Shaping a nanobody against a streptococcal Crp/Fnr regulator

The target is a Crp/Fnr family transcriptional regulator from Streptococcus dysgalactiae, possibly just one domain of it: MTESIYSLVSKEVIVKSRVQIFQHNTAIIKANQTLTHLYYILDGRAKIYHSTEHGKDIFIHFLSANDWIGELTFLGIEEETKQVISIGETCVLAIPKHLVENHLFSDKQFLIELNRFIEKKIIG

The starting binder is a 122-residue nanobody: QVQLVESGGGSVQAGGSLRLSCAASGSDFDILRSGWYRQAPGKQRELVAAITNTGQTAYADFVKGRFTISRDNAKNTVYLQMNSLKPEDTAVYYCKAIVALLGERIYIAAYWGQGTQVTVSS

Predicted starting complex, target first:
Amino acid sequence: MTESIYSLVSKEVIVKSRVQIFQHNTAIIKANQTLTHLYYILDGRAKIYHSTEHGKDIFIHFLSANDWIGELTFLGIEEETKQVISIGETCVLAIPKHLVENHLFSDKQFLIELNRFIEKKIIG
Amino acid sequence: QVQLVESGGGSVQAGGSLRLSCAASGSDFDILRSGWYRQAPGKQRELVAAITNTGQTAYADFVKGRFTISRDNAKNTVYLQMNSLKPEDTAVYYCKAIVALLGERIYIAAYWGQGTQVTVSS
């Protein structure tokens, strides 16, 4: 039995969030999209691109299960969203913006875990 | 905690059918997503099929309509109906469940079964 565990604020977050599957090569986030959700990858993989005006995509890095999508934008670290594309079937928990701002960002434990994720992404 | 028990594996001739089951048991959890994965010798484990708690499904390209994933929510059991089996389907099949562990705080956890062998002979 193998498990990966992340702490969330409350059952309200789970109940009011959507579990969604993206088929292979589907935009989870489009470039410069105004985010309405914070995403957590439950299973599968994704890739992040910087998209240019001429349609060229510049690969940034890969994401996998237990990674967040959109966290830098919600934290105000990143002004413009980058394109995120699924690799294979990618299943996410889509957390509405108001829950992020009103529940998750008020949760000390959640913020500590999110900071560790960001730190690990920078170092690794 | 959650335990997953797979059943229904075995040997079958090409063109045959098998039905895999994966029963989840434990205290105070909700299943968010269930899936079947397979691993043949010398190959990486790969997704076969997945189903969400709302019934959305996904299948790997190699399934090509031959397999169907389904759930019985009352039994916390997920099934994989495997038809038109080919020798290339020979692998250990693993059940994976992604759950919300209920309590004062909600934890998201992934659990794997121990696997069930499927062998398809020519």

Residues are numbered sequentially along each chain, without an antibody numbering scheme. Every structure here, and the effect of every sequence change, is inferred by computation rather than measured.

The binder's CDR3 runs alongside the target's N-terminal strand, forming backbone hydrogen bonds and reaching target Ile14, Tyr40 and Leu42. CDR1 and CDR2 rest against target Val19 and Ile21, while binder Arg33, Tyr37 and Lys96 gather around target Asp43. Each step makes one replacement in the best design so far, which we call the template.

1. Is predicted binding better with valine in place of Leu32, in CDR1? No, it is far worse. Leucine lies against target Val19, whereas the valine variant has no reliable modelled pose. A shorter side chain may fail to reach this hydrophobic surface.

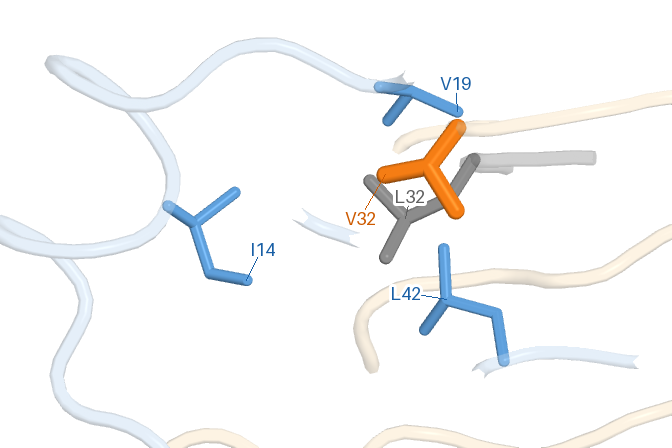
Valine in place of Leu32 near target Ile14, Val19 and Leu42, with the old side chain gray, the new one orange and target residues blue. Dashes in these pictures mark polar contacts in a single prediction; the discussion ignores those that don't recur across predictions.

2. Is it true that leucine in place of Ile98, in CDR3, weakens predicted binding? Yes, greatly. Isoleucine touches target Leu42 and Asp43, and with leucine the complex becomes uncertain. The two are the same size, so the likely issue is shape: leucine branches one carbon farther from the backbone.

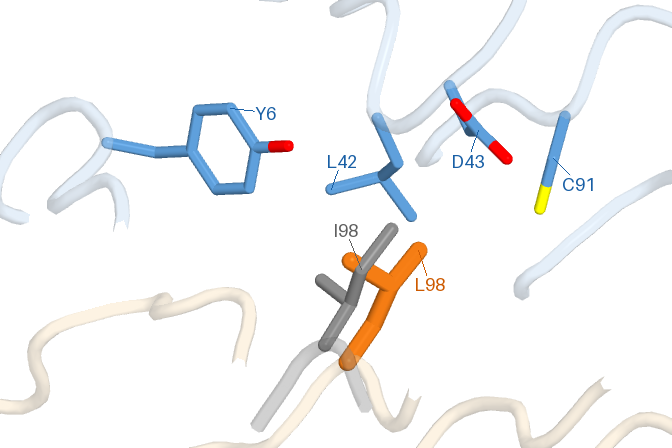
Leucine in place of Ile98, with target Tyr6, Leu42, Asp43 and Cys91.

3. What does histidine in place of Ala58, in CDR2, do to binding? It is predicted to become much weaker. Alanine's methyl group sits against target Ile21 and Glu89. The variant finds no convincing placement, perhaps because a ring needs more room than this spot offers.

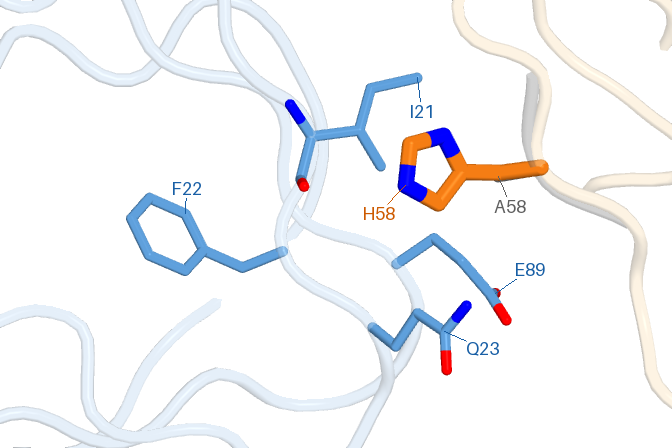
Histidine in place of Ala58, laid onto the earlier design's pose, with target Ile21, Phe22, Gln23 and Glu89.

4. Does tyrosine in place of Ile108, in CDR3, gain or lose predicted affinity? It loses a great deal. Isoleucine pairs its backbone with target Tyr6 and tucks its side chain among target Leu8, Tyr40 and Leu42. Tyrosine leaves the pose in doubt, and its rigid ring may be too bulky for that hydrophobic patch.

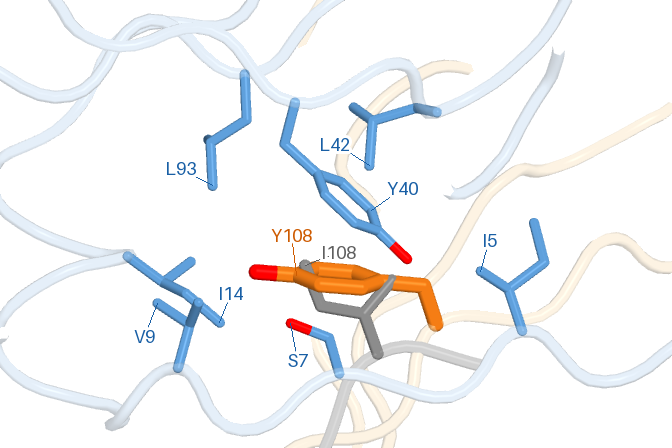
Tyrosine in place of Ile108, with target Ile5, Ser7, Val9, Ile14, Tyr40, Leu42 and Leu93.

5. Does isoleucine in place of Asn53, in CDR2, improve computed binding? No, it is far worse. Asparagine only grazes target Val19, yet the variant has no dependable pose. So light a contact does not explain the loss; asparagine may instead support the shape of its own loop.

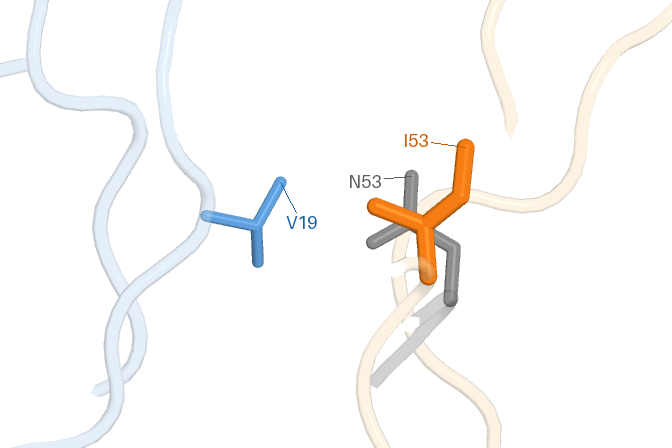
Isoleucine in place of Asn53, with target Val19.

6. Should we expect poorer binding with isoleucine in place of Ala100, in CDR3? Yes, much poorer. Alanine just brushes Ile14 on a target helix. A larger hydrophobic group could in principle extend that contact, but no trustworthy complex emerges, which suggests there is little space for one.

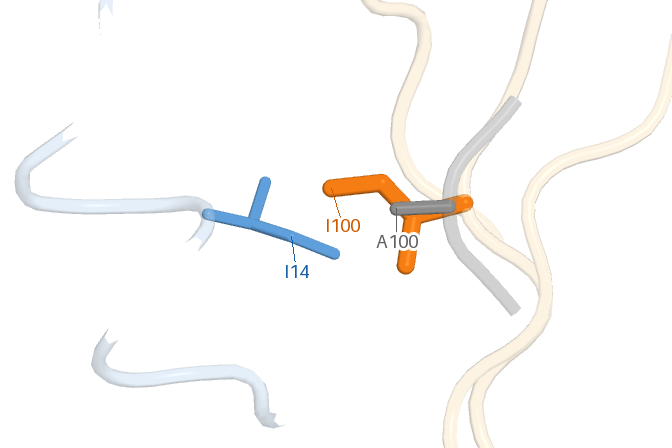
Isoleucine in place of Ala100, with target Ile14.

7. What follows from valine in place of Ile98, in CDR3? Predicted binding is about the same, so the template stays. Valine keeps the contact with target Leu42 and gives up target Asp43, against which binder Lys96 now packs. Unlike leucine, valine shares isoleucine's branch next to the backbone, which may be what this position needs.

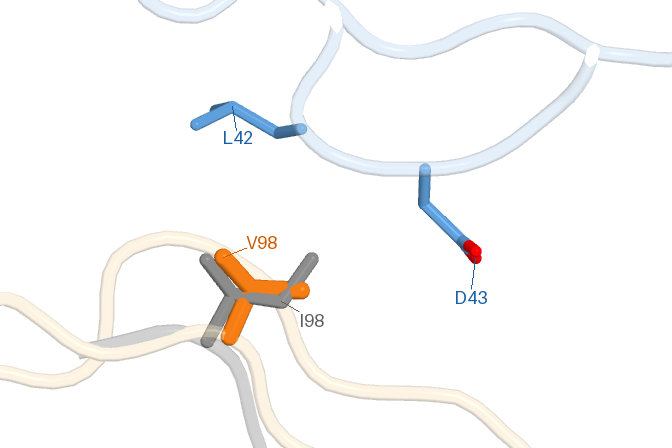
Valine in place of Ile98, with target Leu42 and Asp43.

8. Is affinity gained or lost with aspartate in place of Thr57, in CDR2? Neither, by prediction, and threonine stays. Threonine skims target Ile21, and aspartate skims both that residue and target Gln23. Binder Ala58 loses touch with target Glu89 at no evident cost. Position 57 seems peripheral enough to accept a charge.

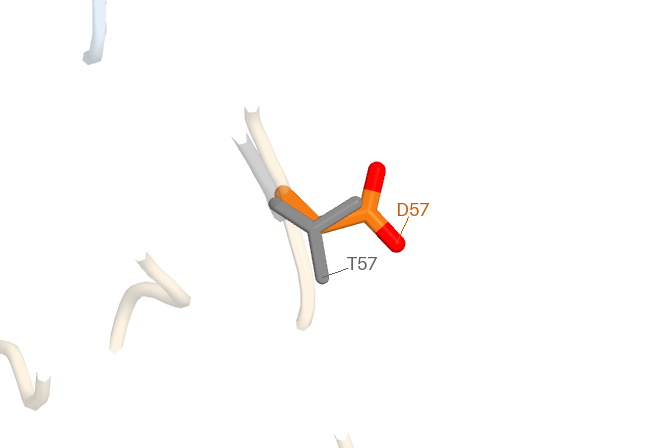
Aspartate in place of Thr57, with no target residue close enough to be drawn.

9. Is modelled binding better with phenylalanine in place of Ile108, in CDR3? No, it is far worse. The backbone bond to target Tyr6 survives, as do contacts with target Tyr40 and Leu42. The ring trades target Leu8 for Ser7, Ile14 and Leu93, and binder Arg33 stops packing against target Asp43. With tyrosine also faring badly, aromatic bulk looks like the shared problem.

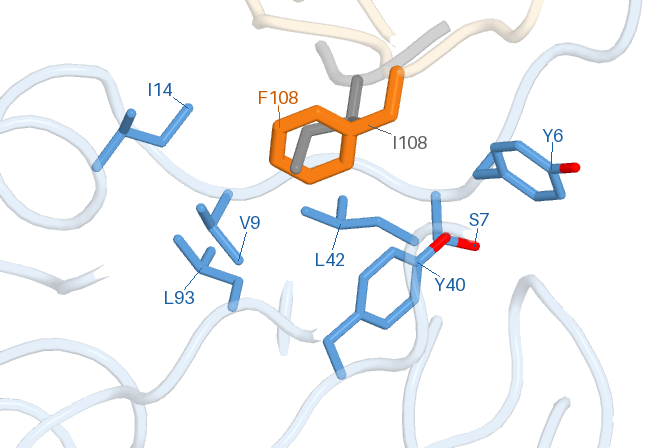
Phenylalanine in place of Ile108, with target Tyr6, Ser7, Val9, Ile14, Tyr40, Leu42 and Leu93.

10. Is it true that valine in place of Ile106, in CDR3, binds more poorly? No, it is predicted to bind more strongly, and this variant becomes the template. Valine retains isoleucine's contacts with target Ser10, Lys11 and Ile14 and adds target Val9. Its backbone hydrogen bond also moves from target Leu8 to Val9. The smaller side chain may let CDR3 settle more comfortably where the target's strand leads into a helix.

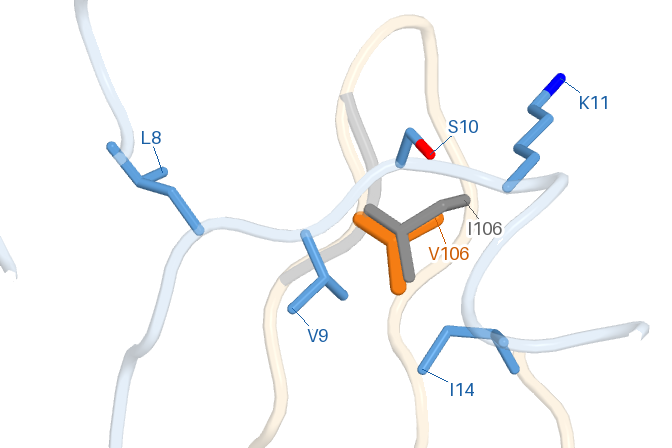
Valine in place of Ile106, with target Leu8, Val9, Ser10, Lys11 and Ile14.

11. How does tryptophan in place of Arg33, in CDR1, affect binding? It becomes stronger in the prediction, and tryptophan joins Val106 in the template. The salt bridge to target Asp43 goes, but the ring still lies against target Asp43 and Cys91 and also reaches target Ile21. Binder Ile108 picks up target Tyr6 and Val9, and binder Ala109 meets target Ile5. Broader packing appears to outweigh the lost charge pair, perhaps because binder Lys96 already offers Asp43 a partner.

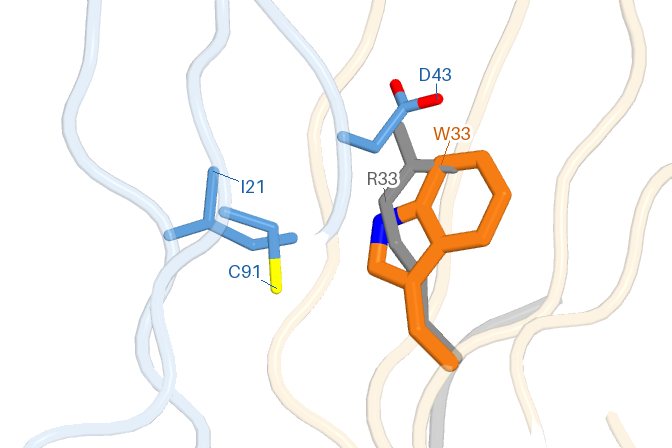
Tryptophan in place of Arg33, with target Ile21, Asp43 and Cys91.

12. Does arginine in place of Ala110, in CDR3, raise or lower expected affinity? It lowers it sharply. In the current template, alanine pairs its backbone with target Ser4 and touches target Tyr6. Arginine pairs with target Glu3 instead and hydrogen bonds to target Asn66 and the backbone of target Leu42. Despite some new CDR3 packing, binder Trp33 and Tyr37 both lose target Asp43. The long side chain seems to win its bonds by unsettling the rest of the interface.

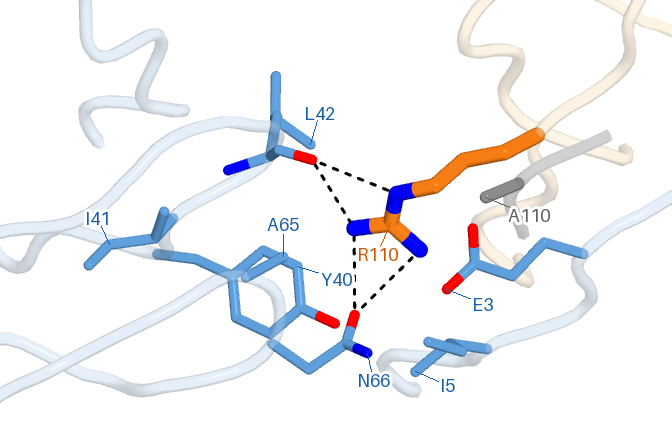
Arginine in place of Ala110, with target Glu3, Ile5, Tyr40, Ile41, Leu42, Ala65 and Asn66.

13. Is predicted binding better with asparagine in place of Tyr111, in CDR3? No, it is worse. Both residues touch target Glu3, and binder Trp112 gains target Met1. However, binder Leu47, Ala100 and Arg105 lose their packing against target Glu89, Ile14 and Leu8, respectively. The tyrosine ring may help hold the binder in position, though its own contact does not show how.

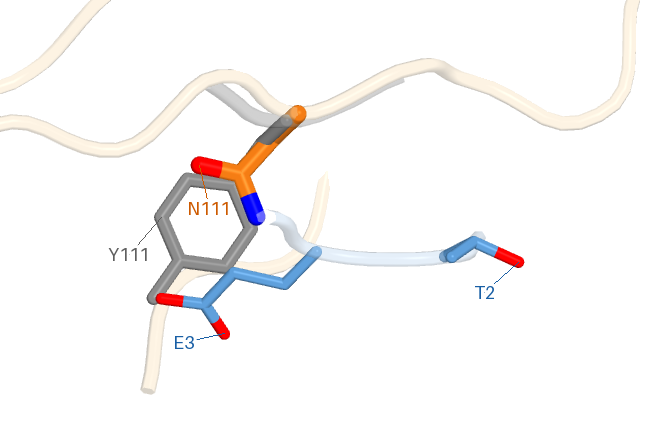
Asparagine in place of Tyr111, with target Thr2 and Glu3.

14. Should we expect poorer binding with proline in place of Ala100, in CDR3? Yes, by a wide margin. Alanine now rests against target Ile14, while proline makes no consistent contact, and binder Ala58 slips off target Glu89. Proline restricts the backbone and isoleucine adds bulk, so the position probably needs a small residue that leaves the loop's shape alone.

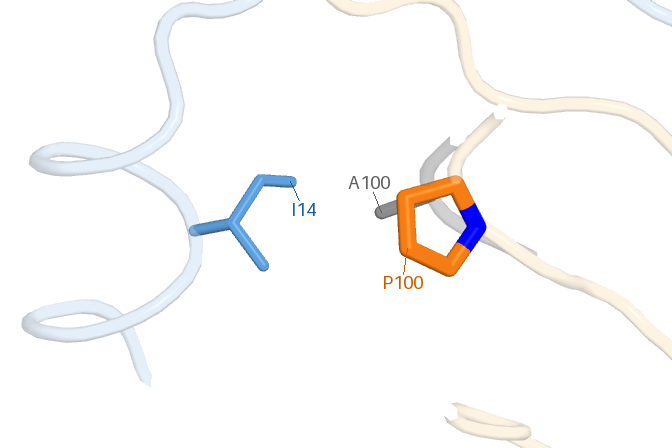
Proline in place of Ala100, with target Ile14.

15. What is the consequence of lysine in place of Arg105, in CDR3? Computed binding is essentially unchanged, and arginine stays. Both lie against target Leu8, but the salt bridge to target Asp107 gives way to a hydrogen bond with target Gln109. Either long, basic side chain can apparently find a polar partner here.

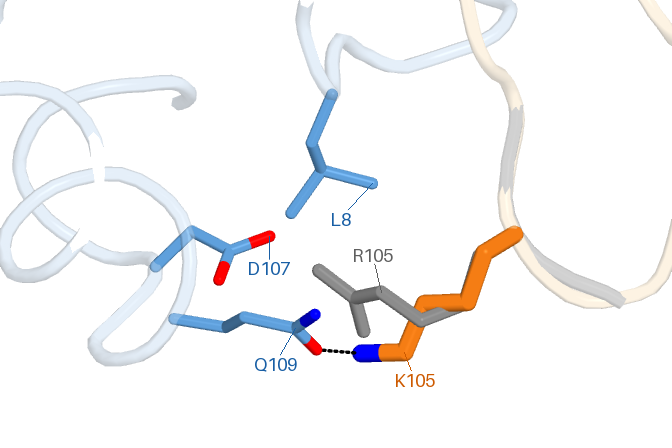
Lysine in place of Arg105, with target Leu8, Asp107 and Gln109.

16. Does serine in place of Ala58, in CDR2, gain or lose predicted affinity? It loses heavily. Serine still touches target Ile21 and now hydrogen bonds to target Glu89. Farther away, binder Trp112 gains target Met1, but binder Arg105 loses target Leu8, and binder Ile108 loses packing on target Tyr6 and Val9. Taken with histidine, this suggests that a larger, more polar group here disturbs how the binder sits.

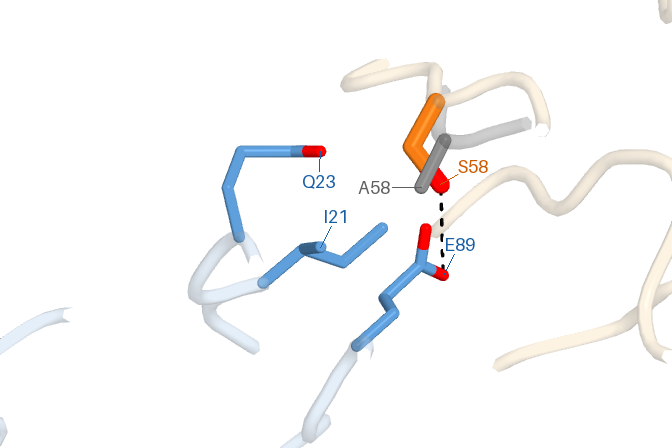
Serine in place of Ala58, with target Ile21, Gln23 and Glu89.

17. Is modelled binding better with glutamine in place of Asn53, in CDR2? No, it is worse. Both amides lie against target Val19, but binder Leu47, Ala100 and Ile108 lose packing on target Glu89, Ile14 and Tyr6, respectively. Since isoleucine also does poorly, asparagine's short, polar shape may be what suits this loop.

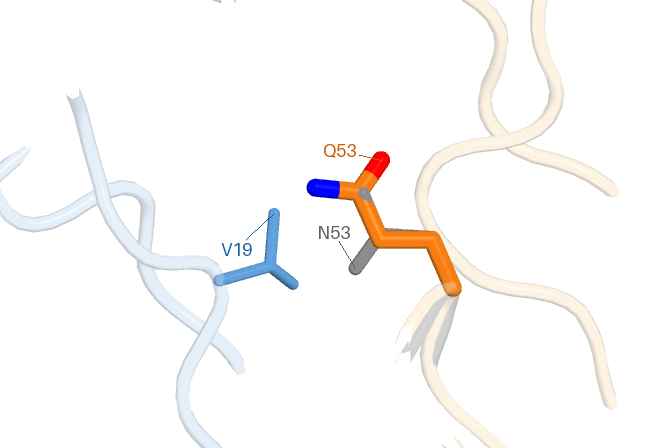
Glutamine in place of Asn53, with target Val19.

The best design overall carries valine in place of Ile106 and tryptophan in place of Arg33. It is predicted to bind far better than the starting nanobody, with a confidently modelled interface.

Its sequence is: QVQLVESGGGSVQAGGSLRLSCAASGSDFDILWSGWYRQAPGKQRELVAAITNTGQTAYADFVKGRFTISRDNAKNTVYLQMNSLKPEDTAVYYCKAIVALLGERVYIAAYWGQGTQVTVSS

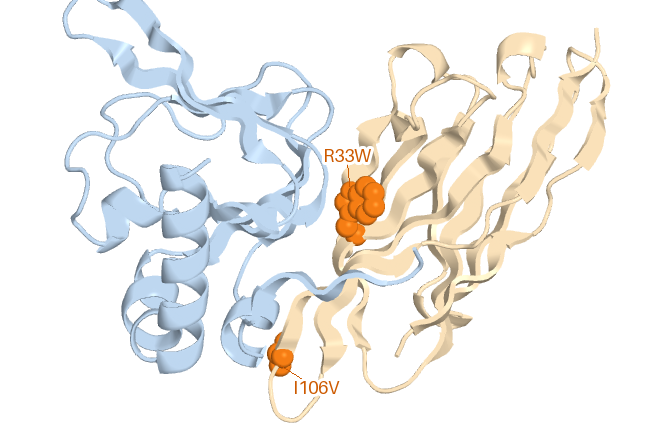
The whole final complex, with the target pale blue, the binder pale orange and the side chains that differ from the start as orange spheres.

What does this target want from a binder? The predictions favor a CDR3 that pairs backbone to backbone with the target's N-terminal stretch, from Thr2 to Val9. Along it, they prefer valine at binder position 106, isoleucine at 108 for the patch around target Tyr40 and Leu42, alanine at 110 and tyrosine at 111. Binder position 98 takes isoleucine or valine, and 105 takes arginine or lysine.

Around target Val19, Ile21 and Asp43, the predictions favor a broad tryptophan ring at binder position 33, leucine at 32 and asparagine at 53. Binder Tyr37 and Lys96 supply polar partners for Asp43, though neither is varied here. Alanine suits binder positions 58 and 100, while 57 tolerates aspartate.

The changes to avoid are aromatic rings at binder position 108, leucine at 98, a shorter side chain at 32, and larger residues at the alanines in positions 58, 100 and 110. In these models, a new hydrogen bond or a wider spread of contacts is a poor bargain when the rest of the interface loosens to accommodate it.